Scientist: The target is sporulation initiation phosphotransferase F from Anatilimnocola aggregata: MPVIDTNILLVDDDTDTCDSMSDVFMDLGYTVDTAHDGASAVELSGGHHYLLALLDYNMPGMDGLELCRRLKIMRPNIVVALITGFTSITTTGEAAEAGIRCSFLKPVDFSLLMPLVEKIVGNFVSRRSSEGANTC

The starting antibody Fv is: VH: EVKLEESGGGLVQPGGSMKLSCAASGFNLRKVSMDWVRQSPEKGLEWVAEIKNKLLNYATNYAESVKGRFTISRDDSRSVVYLQMNNLKPEDTGIYYCTGEYYQYWGQGTTLTVSS VL: DIVLTQSPASLAVSLGQRATISCRASESLTQNMLQNLNWFQQKAGQPPKFLIYAGDLLASGVPARFSGSGSGTDFSLIIHPVEEDDTAVYFCQQDKKLPRTFGGGTKLEIK

The predicted pose of the binder on its target:
Amino acid sequence: MPVIDTNILLVDDDTDTCDSMSDVFMDLGYTVDTAHDGASAVELSGGHHYLLALLDYNMPGMDGLELCRRLKIMRPNIVVALITGFTSITTTGEAAEAGIRCSFLKPVDFSLLMPLVEKIVGNFVSRRSSEGANTC
Amino acid sequence: EVKLEESGGGLVQPGGSMKLSCAASGFNLRKVSMDWVRQSPEKGLEWVAEIKNKLLNYATNYAESVKGRFTISRDDSRSVVYLQMNNLKPEDTGIYYCTGEYYQYWGQGTTLTVSS
Amino acid sequence: DIVLTQSPASLAVSLGQRATISCRASESLTQNMLQNLNWFQQKAGQPPKFLIYAGDLLASGVPARFSGSGSGTDFSLIIHPVEEDDTAVYFCQQDKKLPRTFGGGTKLEIK
């Protein structure tokens, strides 16, 4: 099966948060998949190439750091950010060791998040344009 | 192919006005914030203004040196960004670049010369 | 305003060797674990071209011989091996705070 390119993977066990954030990104024209636990997120990543993963830290079963470790094994080039209500995790070496590149406090301030999203997704679009996208 | 094309530069006397345009193609302008950056031999690269997307209510910010004189705006339906420049000064002379997605795409620039 | 100081102002490097360009910020560019420092290349008569973001992430289409390192206030752009096409001025830029600011540039020449 061909692997599907999707801009953003959003993982949060709060379905209202996933739906709300997903709606914002899709209205702007981004492609988004959502998952509500780590197992589902890992399953999606088997069939998709994501550029950016936005992970909630505090999830039942598999927390955001363990999920990050698994995603980085599957997709070493994925950029992973935490979205968390807990500032203490963002100041420890544990997040960096797991492969987290940045973190955002809940409730998410899109003025802080969108620069990251634009850099990562824009970089992907530039690469495809630069490579002459195999649509010729 | 992403393209940003600036136009509207030229020679203008101090105190004059000029409006720059930046036509965008090859990406969805609605997704992104847009900026103007200028370049001169004396000051190098200098950020001038930004305008956020609809999600961020089209909020604008300006360098202190241009506040009150310059106005950035956008028309997402036409895929164009503008820079209205009033009360121009010799120190505004330079190449003006339109840039998007937090500096990932740049136009070729349009030159503004403010001189008597 | 955050001041970015680049060194050296100019650099001549033999083909195939290593070029290292430094950028020092007047305050830490770290926010939310992110290093808010970008690198650009500008060739004569052209606009700046995006090379590296977030301190060390390579922009699309940029050859692997470019790399970034550093954190906080001290950052480096490394080109190895240097090729003739690398003749340009290189700028660092911070996007942590408004006004966004650029370094003064480093001219690289291949001797």

Colleague: Every structure and binding effect we discuss is computed, not measured.

Scientist: Numbering each chain sequentially, what does light L57N in CDR-L2 do?

Colleague: It is predicted to be very harmful. Leu57 rests against target Arg101, and the mutant has no reliable pose. A shorter, polar asparagine probably suits arginine's hydrocarbon stem poorly.

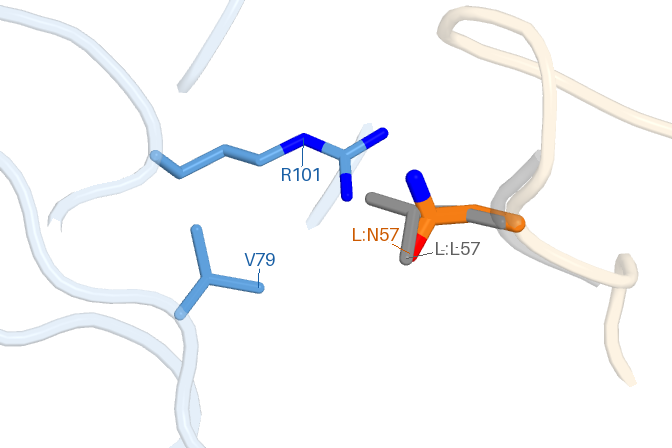
Light L57N beside target Val79 and Arg101, with the old side chain gray, the new orange and target residues blue. The close-ups each come from a single predicted structure, whose polar contacts are dashed; only those that persist from model to model count as bonds in the text.

Scientist: And light M33W, in CDR-L1?

Colleague: That is predicted to diminish binding. Met33 lies against target Thr90, Ala95, Ala96, Ile100 and Cys102. Tryptophan reaches additional residues but leaves Ala96, and heavy Arg30 loses its salt bridge to target Asp27. Flexible methionine may fit this largely nonpolar patch better.

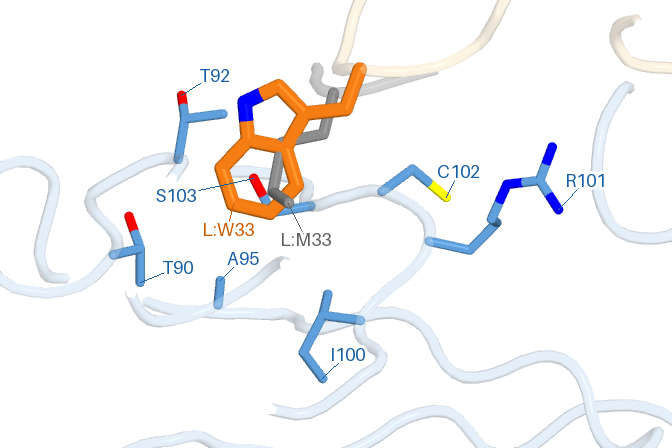
Light M33W near target Thr90, Ala95, Ile100 and Cys102.

Scientist: What about heavy Y102R + light A54L?

Colleague: The pair is predicted to diminish binding sharply. Heavy Tyr102 in CDR-H3 contacts target Pro115, Glu118 and Lys119, while light Ala54 in CDR-L2 hydrogen-bonds through its backbone to target Arg101. The mutant cannot be placed confidently. Lost ring packing or crowding by leucine could be responsible.

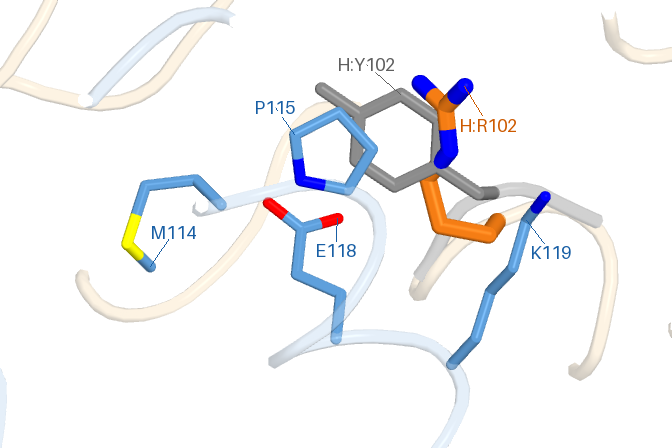
Heavy Y102R with target Pro115, Glu118 and Lys119.

Scientist: How does light L58H in CDR-L2 fare?

Colleague: It is predicted to be harmless, without benefit. Neither side chain holds a steady target contact, which may explain the tolerance, although heavy Arg30's salt bridge disappears. The parent stays.

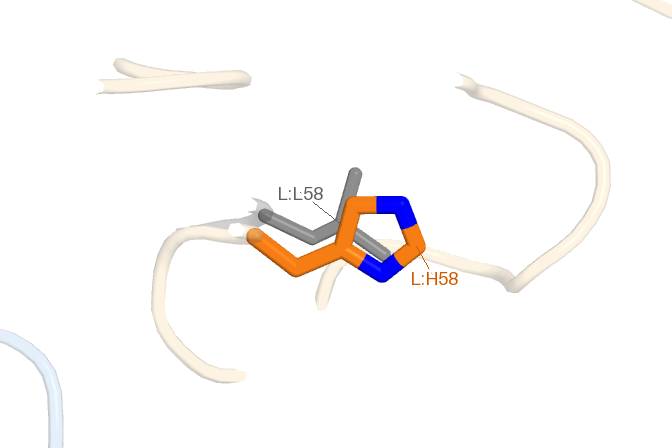
Light L58H, with no target residue near enough to draw.

Scientist: And light A54L + D56E, both in that loop?

Colleague: Together they are predicted to be very harmful. In the parent, Ala54's backbone and Asp56's carboxylate both engage target Arg101; the mutant has no dependable pose. Glutamate keeps the charge, so size may be the problem. A54L appears in both damaging pairs, but neither isolates it.

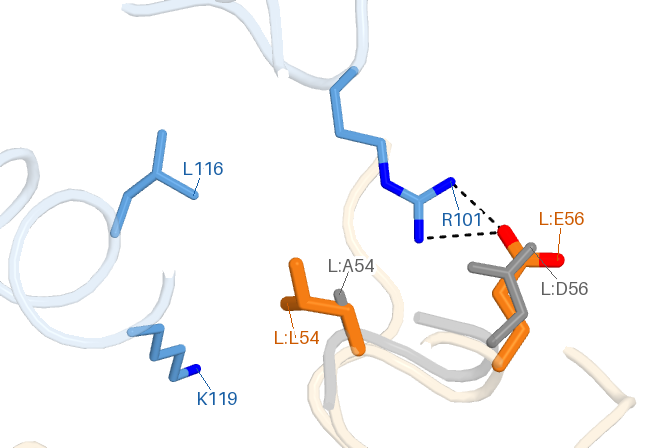
Light A54L + D56E near target Arg101, Leu116 and Lys119.

Scientist: What happens with light M33H + L57M?

Colleague: This mutant is predicted to diminish binding greatly. It alters both the methionine on the target's Ala95 patch and the leucine against target Arg101, and its new contacts are uncertain. Histidine may be too polar there, but either edit could be at fault.

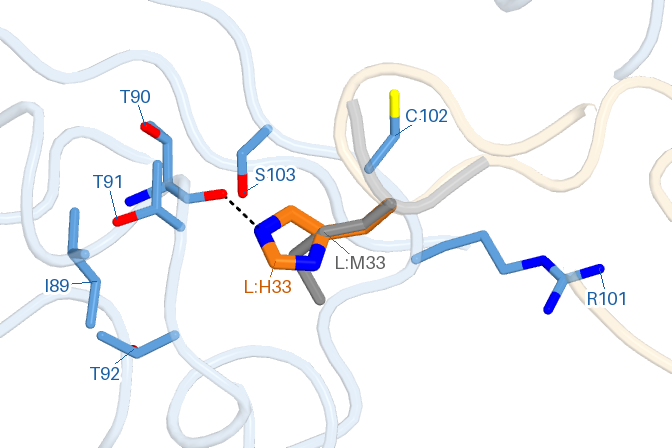
Light M33H near target Thr90, Thr92 and Cys102.

Scientist: What about heavy Y102F?

Colleague: It is predicted to be harmful. Phenylalanine keeps the ring's contacts with target Pro115, Glu118 and Lys119, so local packing doesn't explain it. Elsewhere, light Tyr53 leaves target Lys119 and heavy Arg30 loses its salt bridge, perhaps reflecting a shifted fit.

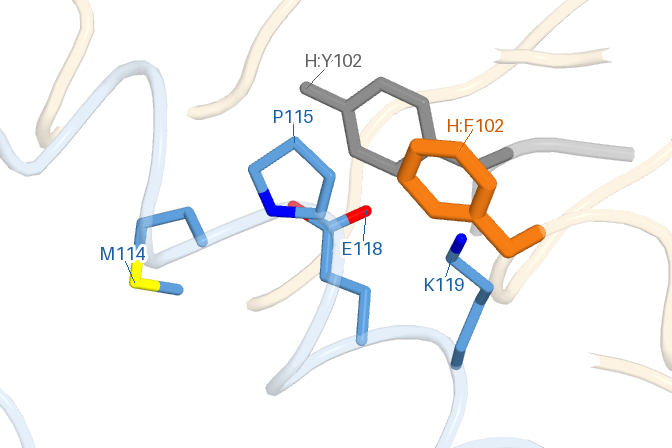
Heavy Y102F beside target Pro115, Glu118 and Lys119.

Scientist: And heavy S33N, in CDR-H1?

Colleague: That edit is predicted to be severely harmful. Ser33's backbone hydrogen-bonds to target Glu118, and no trustworthy pose emerges with asparagine. Its longer side chain may disturb that close approach.

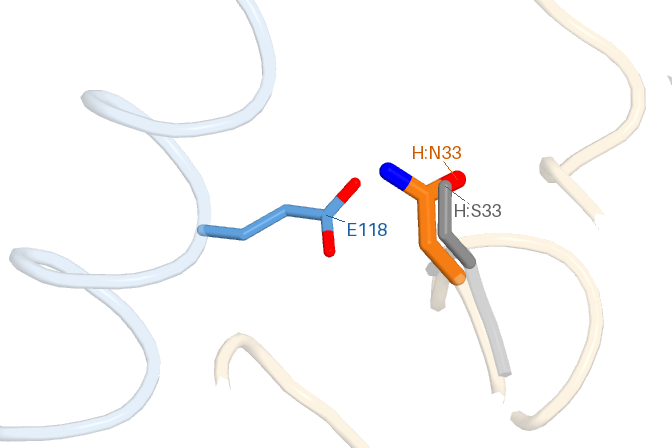
Heavy S33N laid onto the parent's pose, beside target Glu118.

Scientist: What does heavy Y105S in CDR-H3 do?

Colleague: It is predicted to boost binding. Tyr105 hydrogen-bonds to the backbone of target Gly122, whereas serine makes no lasting contact. Heavy Arg30's salt bridge and hydrogen bonds from light Ser60 also go, so the contacts don't explain the gain. This mutant becomes the parent.

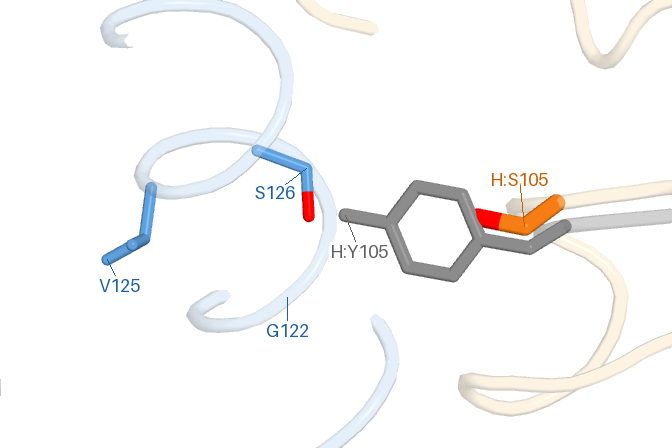
Heavy Y105S near target Gly122, Val125 and Ser126.

Scientist: On that parent, how is light M33Y?

Colleague: Tyrosine is predicted to be harmful. It hydrogen-bonds to the target backbone at Ile89, Thr90 and Thr92, but gives up methionine's contacts with target Ile100 and Cys102. Light Asn32 also loses its backbone pairing with the target strand at Ser103. The new bonds apparently don't repay those losses.

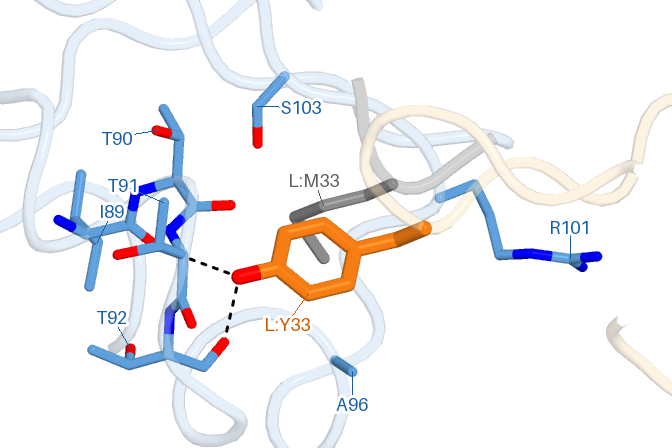
Light M33Y with target Ile89, Thr90, Thr92 and Ser103.

Scientist: And heavy S33T?

Colleague: It is predicted to be harmless. Threonine keeps the backbone bond to target Glu118 and adds one from its side chain. A small hydroxyl residue seems to fit, but with no clear gain, serine stays.

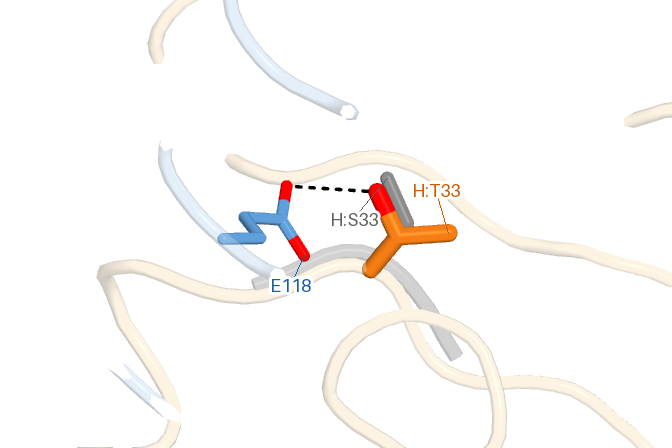
Heavy S33T beside target Glu118.

Scientist: What about light D95T, in CDR-L3?

Colleague: This is predicted to diminish binding substantially. Asp95 forms a salt bridge with target Lys119, while neutral threonine finds no steady partner. That suggests the lysine needs a countercharge.

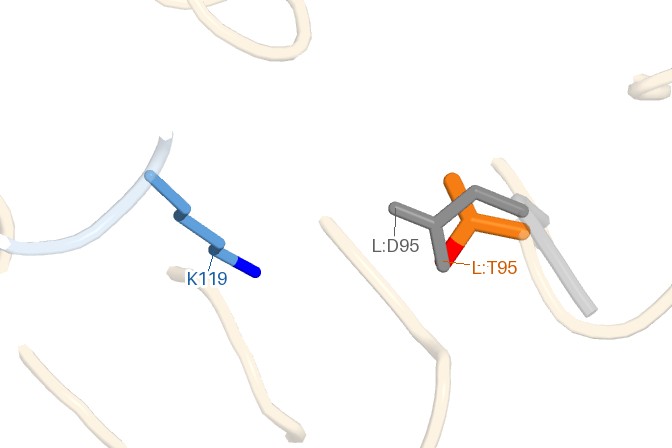
Light D95T beside target Lys119.

Scientist: And heavy L56N, in CDR-H2?

Colleague: Asparagine is predicted to be very harmful here. Leu56 sits against target Phe110 and Ser111, and the mutant's placement is unresolved. An amide is probably poor cover for a nonpolar ring.

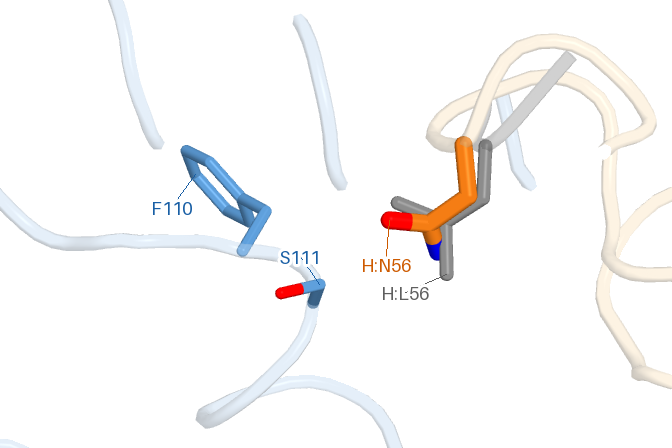
Heavy L56N near target Phe110 and Ser111.

Scientist: How does heavy K31A in CDR-H1 fare?

Colleague: It is predicted to be helpful. Lys31 lies along target Leu28, Gly29 and Tyr30. Alanine still touches Tyr30, hydrogen-bonds to it through the backbone and reaches target Val125. Trimming the side chain may let the loop settle closer. The parent now carries heavy K31A + Y105S.

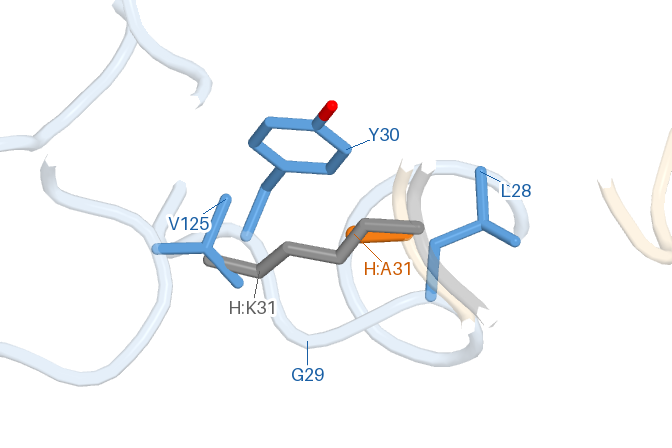
Heavy K31A with target Leu28, Gly29, Tyr30 and Val125.

Scientist: What if heavy S105Y puts the tyrosine back?

Colleague: The reversal is predicted to diminish binding. Serine only grazes target Asn123, while tyrosine presses against it and forms hydrogen bonds. However, heavy Ala31 loses its bond to target Tyr30, and light Asn32 loses one to target Ser103. The ring may gain local contacts at the expense of the wider fit, and serine stays.

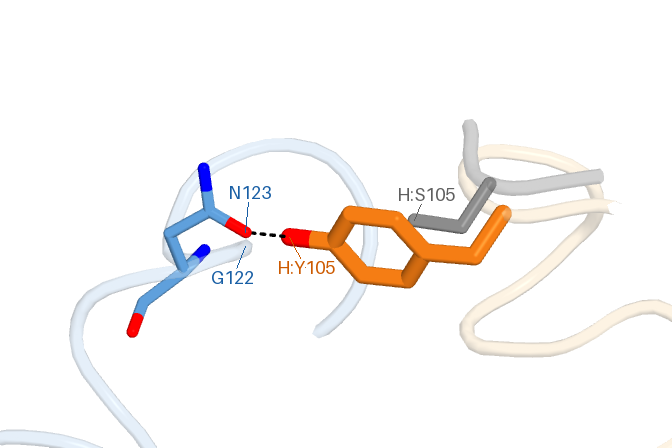
Heavy S105Y beside target Gly122 and Asn123.

Scientist: And heavy L56F?

Colleague: It is predicted to leave binding about unchanged. Phenylalanine keeps leucine's contacts with target Phe110 and Ser111 and adds Met114, while heavy Lys54 gains a salt bridge to target Asp27. This surface seems to accept either hydrophobic residue. The parent keeps leucine.

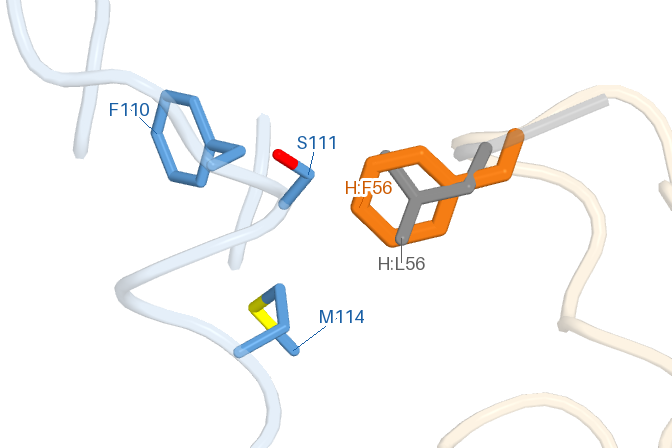
Heavy L56F near target Phe110, Ser111 and Met114.

Scientist: What about heavy L56F + E101A?

Colleague: The combination is predicted to boost binding. Phe56 sits as it does alone. In CDR-H3, Glu101 contacts target Gly122 and Asn123 and bonds to the latter's backbone, whereas alanine merely brushes target Glu118, Lys119 and Asn123. Since L56F alone is neutral, E101A appears to supply the gain, at least alongside Phe56. Removing a negative charge near target Glu118 may help. Both edits are kept.

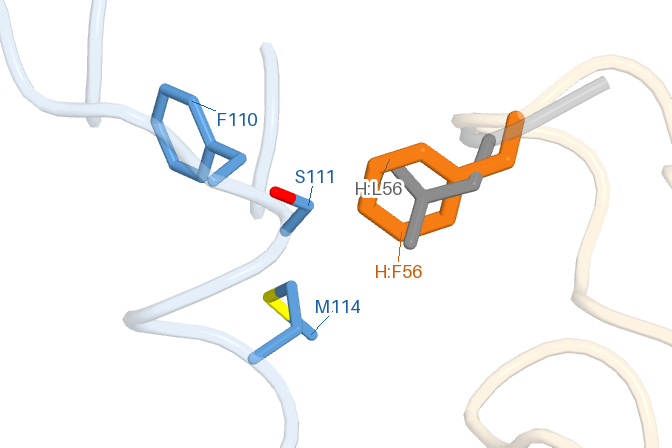
Heavy L56F in the double mutant, with target Phe110, Ser111 and Met114.

Scientist: Which design is best overall?

Colleague: Heavy K31A + L56F + E101A + Y105S, with the light chain unchanged, is predicted to bind far better than the start: VH: EVKLEESGGGLVQPGGSMKLSCAASGFNLRAVSMDWVRQSPEKGLEWVAEIKNKLFNYATNYAESVKGRFTISRDDSRSVVYLQMNNLKPEDTGIYYCTGAYYQSWGQGTTLTVSS VL: DIVLTQSPASLAVSLGQRATISCRASESLTQNMLQNLNWFQQKAGQPPKFLIYAGDLLASGVPARFSGSGSGTDFSLIIHPVEEDDTAVYFCQQDKKLPRTFGGGTKLEIK

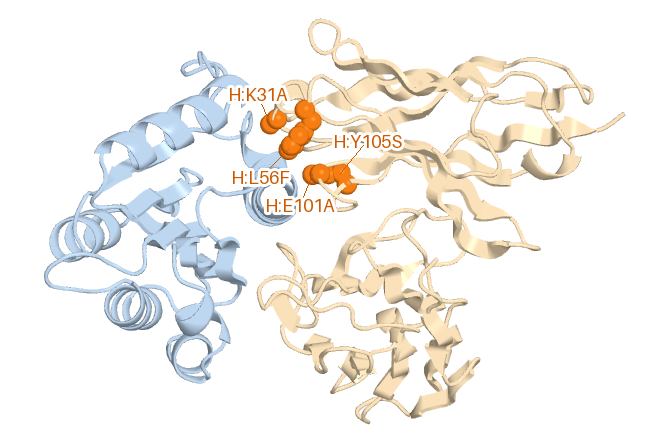
The whole complex, with the target pale blue, the binder pale orange and the side chains that differ from the start as orange spheres.

Scientist: So what does this target want from a binder?

Colleague: The predictions favor nonpolar cover in two places: heavy Leu55 with leucine or phenylalanine at heavy 56 around target Phe110, and flexible light Met33 against target Ala95, Ile100 and Cys102. They also favor pairing the target's positive charges with both an acid and a packing partner: light Asp95 and heavy Tyr102 for Lys119, and light Asp56 and Leu57 for Arg101. Serine or threonine at heavy 33 suits target Glu118.

Small side chains are favored at heavy 31, 101 and 105, even at the cost of some contacts. The predictions argue against asparagine at heavy 33, heavy 56 or light 57, bulky rings at light 33, and removing either heavy Tyr102's hydroxyl or light Asp95's charge.